The site on archaeal riboflavin synthase posed a mixed chemical problem: a binder had to cover exposed hydrophobic side chains while accommodating the lysines, arginine and aspartate around them, charges that are costly to bury without a partner.

Target: MGKQVKVGIVDTMFARADMASFAIDEISRRFPGTQIVRSTVPGVKDLAIGCCLLDRKEKPDVLLALGMVGKEPIDTQCGHEASLGIQMAKMKLGKHIVEVFVHEFEGKDEADLHSIFEDRTRKHAANAVLLVSSPEELTKRAGTGVRQGRQDAGRIKKR

Starting minibinder, 63 residues: SREMTEEEFDIMLLASLYKSLIQDAGMTPEQAFNELLDVSGLSPETVRKGIALGEEQMRREAQ

All structures and binding outcomes here were predictions from a modelled interface, not measurements. Each mutant was made from the parent, the best design up to that point.

## Mutant 1

D10E, L17E and D24E together weakened predicted binding. In the parent, D10 and D24 formed salt bridges with target R56 and K45, and L17 lay against target V41 and D46. The mutant could not be placed reliably, but a carboxylate beside D46 may have been repelled.

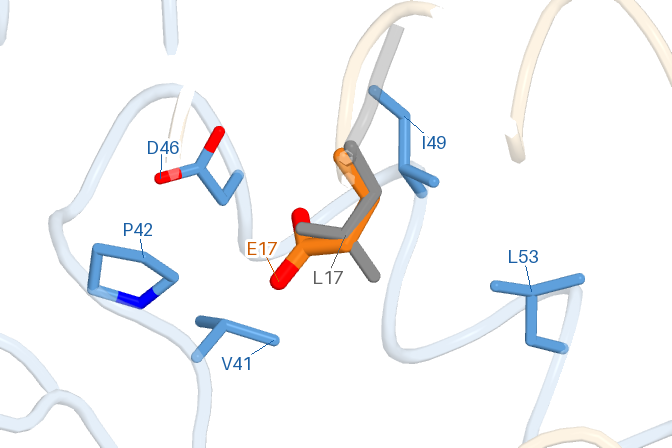
L17E near target V41, D46 and I49, with the old side chain gray, the new one orange and target residues blue. Only one of the repeated predictions is pictured each time, with dashes for its possible hydrogen bonds; the text goes by what most predictions agree on, which may be fewer bonds.

## Mutant 2

S20T scored below the parent. The serine, on the binder's first helix, had hydrogen-bonded to target D46. Threonine kept the hydroxyl, but its extra methyl may have disturbed that geometry; the pose was too uncertain to tell.

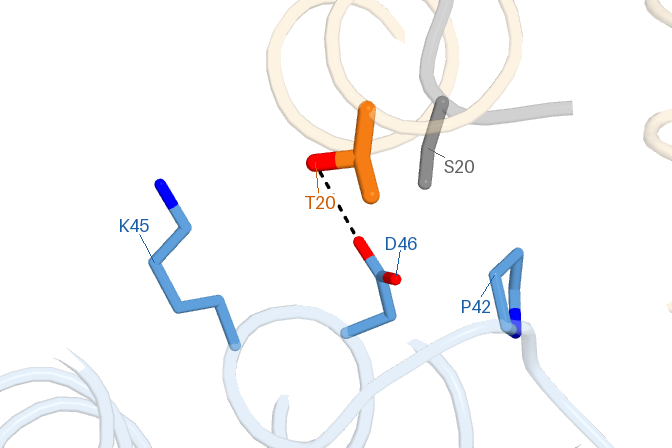
S20T beside target P42, K45 and D46.

## Mutant 3

With E6Q and S40M, the modelled interaction got weaker. Glutamine removed a charge that had paired with target R56, while methionine enlarged a second-helix residue that had grazed target L53 and K57. No dependable pose showed which mattered.

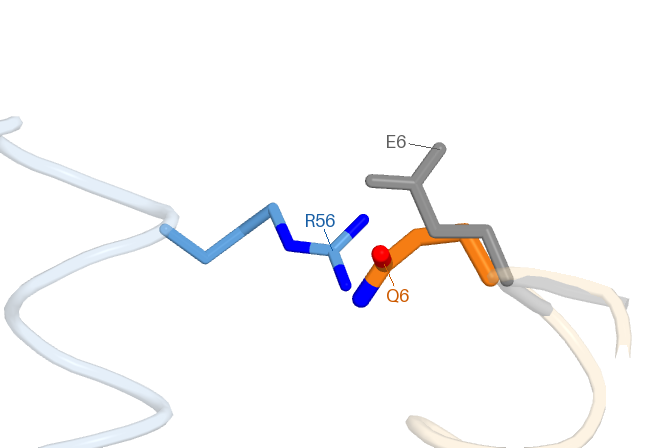
E6Q near target R56, laid onto the parent's pose.

## Mutant 4

The pair F9W and A25S was expected to hurt. Binder F9 had rested against target K92, and A25 against target M13 and P42. A larger ring or an added hydroxyl might have suited these contacts poorly, though the new arrangement was unresolved.

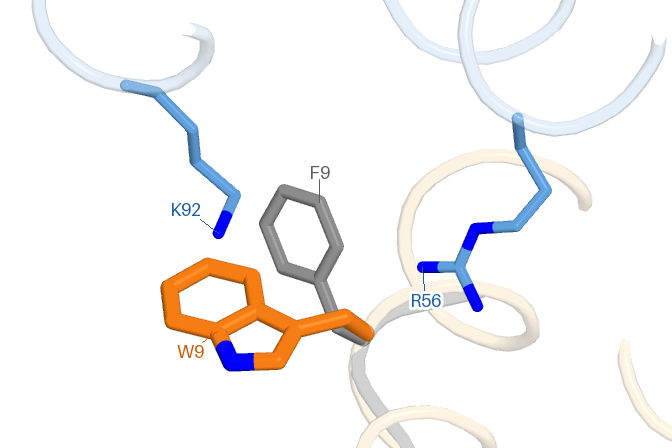
F9W near target R56 and K92, overlaid on the parent's pose.

## Mutant 5

Predicted binding was weaker with D10K, D24E and V39F. Lysine reversed the charge facing target R56, glutamate lengthened the partner of target K45, and phenylalanine added bulk near target S39 and T40. Charge repulsion was plausible, but the pose was unreliable.

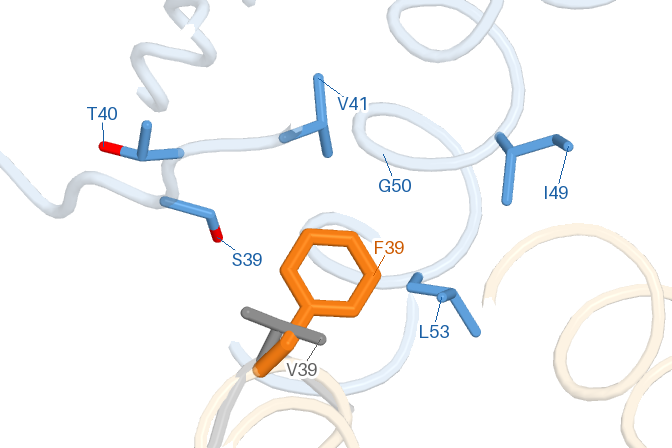
V39F near target S39, T40 and L53, in the parent's pose.

## Mutant 6

L17R with D24N scored below the parent. Arginine brought charge to the leucine's place against target V41, and asparagine gave up the charge paired with target K45. Either could have been costly; the model settled on no clear placement.

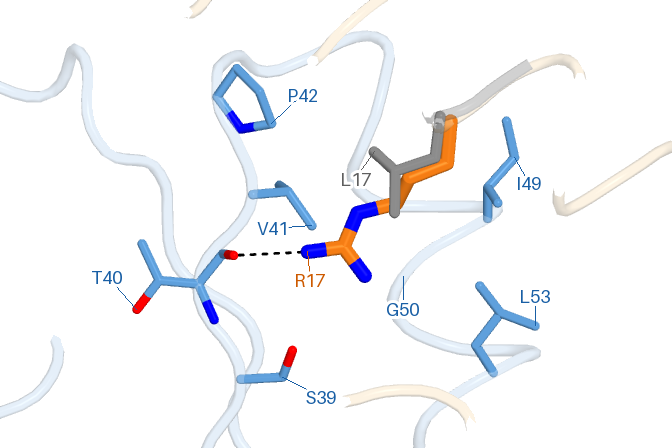
L17R among target V41, I49 and L53.

## Mutant 7

D10Y and D38N made the modelled interaction much stronger, and this mutant became the parent. Y10 traded the salt bridge with target R56 for packing against both L53 and R56, while N38 kept a backbone hydrogen bond with target K57. Binder E6 lost its contact with R56, salt bridge included, and binder L13 left L53. The ring may have usefully covered the leucine and the arginine's flank, but neither mutation was tested alone.

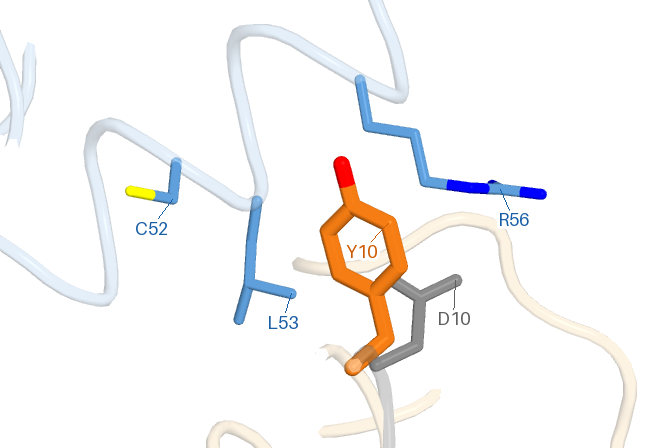
D10Y beside target C52, L53 and R56.

## Mutant 8

D24N, A25M and N38L scored far below the new parent, without a trustworthy pose. Position 24 again lacked the charge for target K45, and methionine may have crowded target M13 and P42. Whether leucine preserved the backbone bond with target K57 was unknown.

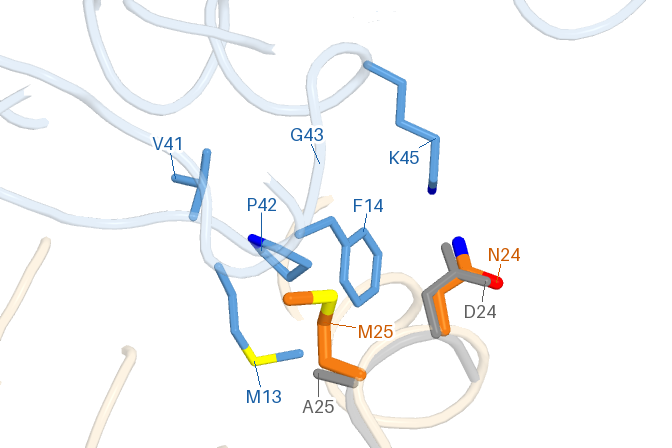
D24N and A25M near target M13, F14, P42 and K45, laid onto the parent's pose.

## Mutant 9

V39M strengthened predicted binding and was carried forward. Valine had sat against target S39, whereas methionine brushed a wider stretch of the target: S39, T40, V41, L53, L54 and K57. Binder L17 also gained contact with target I49. The flexible chain may have let the surfaces settle together.

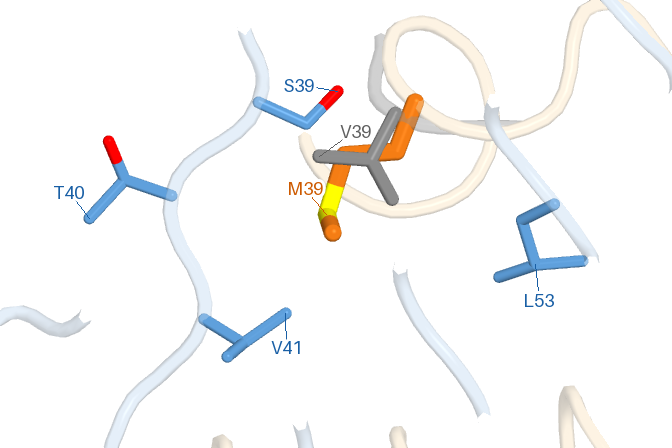
V39M beside target S39, T40, V41 and L53.

## Mutant 10

L17M, L21F and L42F left predicted binding essentially unchanged, so the parent stayed. Each kept its target partners: V41, D46 and I49 for M17, P42 for F21, and R56 for loop residue F42. Binder Y10 lost target L53, and binder D24 approached the like-charged target D46.

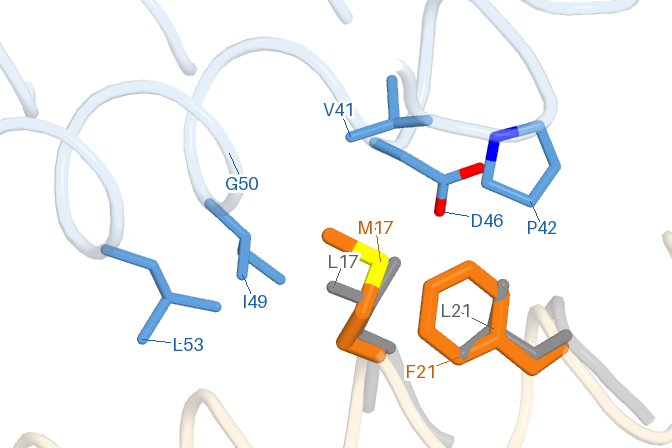
L17M and L21F near target V41, P42, D46 and I49.

## Mutant 11

F9M with L17M was expected to hurt considerably. M9 still met target K92, and M17 retained the leucine's partners, so the contacts did not explain the drop. Since L17M had been tolerated in mutant 10, losing the aromatic ring seemed the likelier cause.

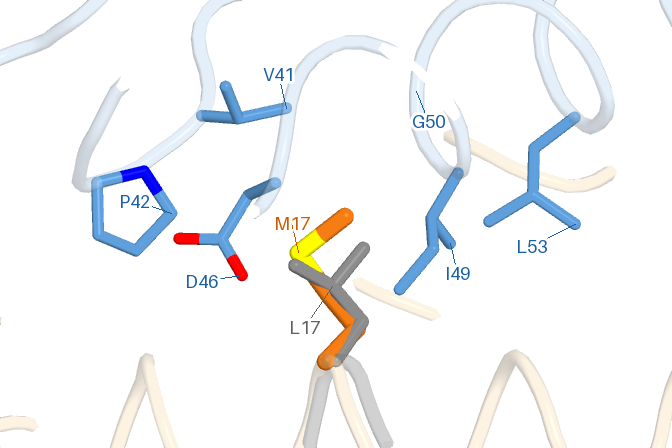
L17M beside target V41, D46 and I49.

## Mutant 12

The modelled interaction got weaker with Y10D, L17M and M39L. Binder D10 and E6 regained salt bridges with target R56, but position 10 lost target L53, L39 no longer reached target V41, and binder D24 neared target D46. This suggested that restored charge pairs could not offset the other changes.

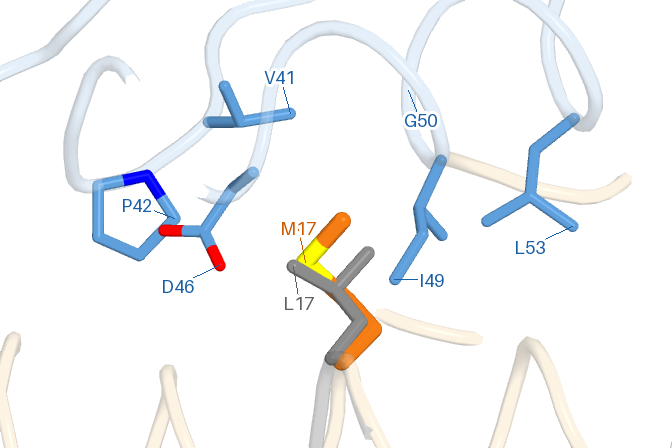
L17M among target V41, I49 and L53.

## Mutant 13

E35L, M39Y and L42A greatly weakened predicted binding, and the pose became uncertain. Binder E35 had only skimmed target T40. A rigid tyrosine may have fitted badly in the methionine's space, and alanine offered target R56 less surface than leucine had.

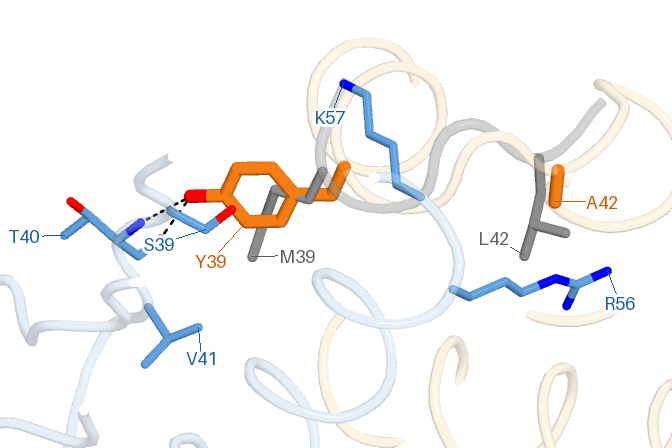
M39Y and L42A near target S39, T40, R56 and K57.

## Mutant 14

L14N scored below the parent. The binder's leucine had leaned on target L53, which asparagine scarcely reached. New contacts from binder F9 to target C52 and binder S40 to L53 apparently failed to compensate.

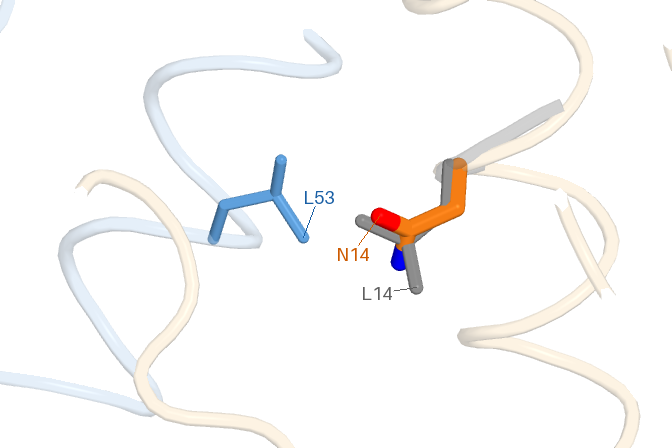
L14N beside target L53.

## Mutant 15

With F9Q, L13W and S40P, the modelled interaction got far weaker, and no credible placement emerged. Glutamine removed the ring beside target K92, tryptophan may have overfilled the space at target I49 and C52, and proline could have distorted the binder's second helix.

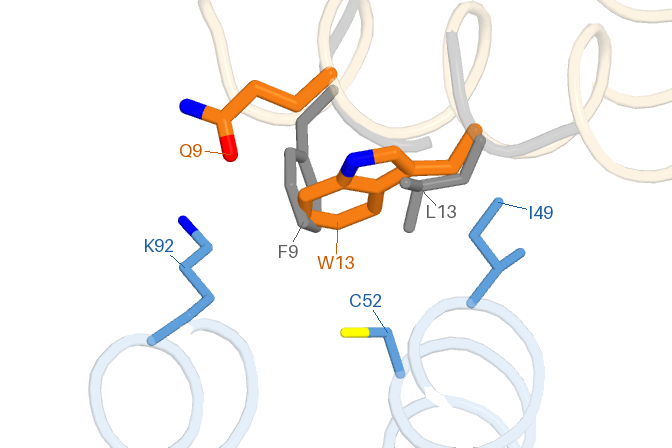
L13W and F9Q near target I49, C52 and K92, overlaid on the parent's pose.

## Mutant 16

L14F alone was expected to hurt substantially. The ring still contacted target L53, but binder L13 lost target C52, while binder E6 regained its salt bridge with target R56. Taken with L14N, this suggested that leucine's shape mattered as well as its hydrophobicity.

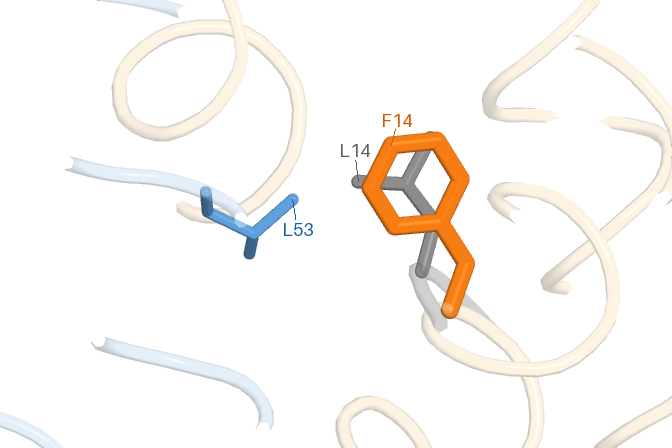
L14F beside target L53.

## Mutant 17

Y10M, N38Q and L42Y gave weaker predicted binding. M10 still covered target L53 and R56, Q38 kept the backbone bond with target K57, and Y42 even added a hydrogen bond to R56. The contacts left the loss unexplained.

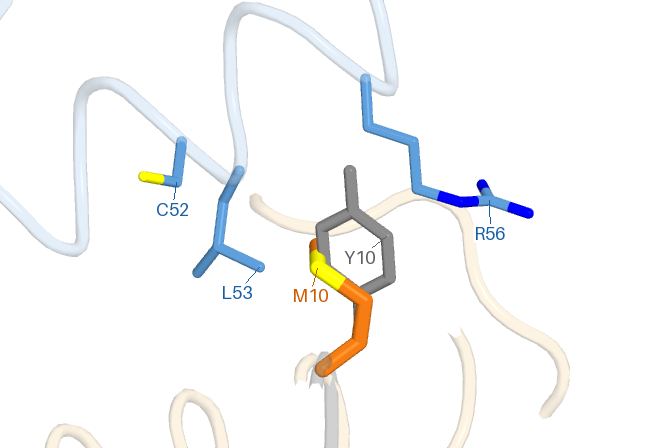
Y10M near target C52, L53 and R56.

## Mutant 18

L17M, L21F and N38K scored above the parent and were kept. M17 held target V41, D46 and I49, F21 stayed against target P42, and K38 preserved the backbone bond with target K57. Binder M39 now pressed against target L53, a possible source of the gain. Mutant 10 had shared L17M and L21F without improving, which pointed to K38, the retained binder L42 or both, in this context.

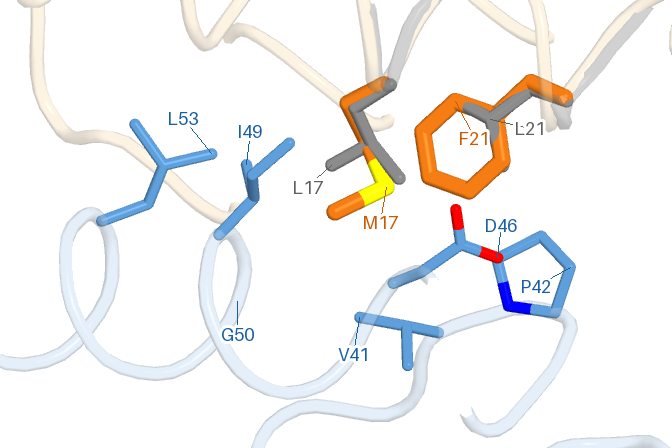
L17M and L21F among target V41, P42, I49 and L53.

## The best design

Mutant 18 was the best overall. It carried D10Y, L17M, L21F, D38K and V39M, had a confidently modelled interface, and was predicted to bind far more strongly than the start.

Final sequence: SREMTEEEFYIMLLASMYKSFIQDAGMTPEQAFNELLKMSGLSPETVRKGIALGEEQMRREAQ

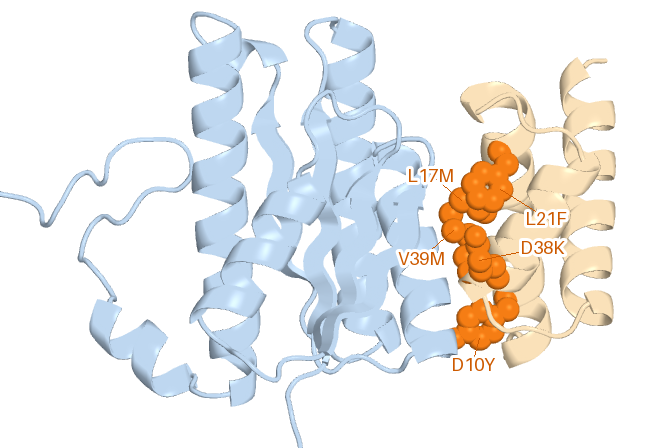
The final complex, with the target pale blue, the binder pale orange and side chains that differ from the start as orange spheres.

## What the predictions favored

The binder's first helix carried most of the interface. The predictions favored aromatic rings at position 9, against target K92, and position 10, across target L53 and R56, although both preferences were inferred from combined mutations. Hydrophobic binder residues L13, L14, M17 and F21 covered target V41, P42, I49 and L53. Further along, the best design kept short side chains: S20 bonding to target D46, D24 pairing with target K45 beside F14, and A25 fitting against target M13 and P42.

On the second helix, flexible methionine at position 39 was the only mutation expected to help when tested alone. Position 38 held its backbone bond with target K57 through several different side chains, and binder loop residues G41 and L42 met target R56 through a backbone hydrogen bond and packing, respectively.

The clearest changes to avoid were S20T, L14N and L14F. Less certainly, the predictions disfavored charge at binder position 17, rings at 39, and replacement of F9, D24 or A25. Around target R56, they favored designs with well-fitted packing over those with extra salt bridges.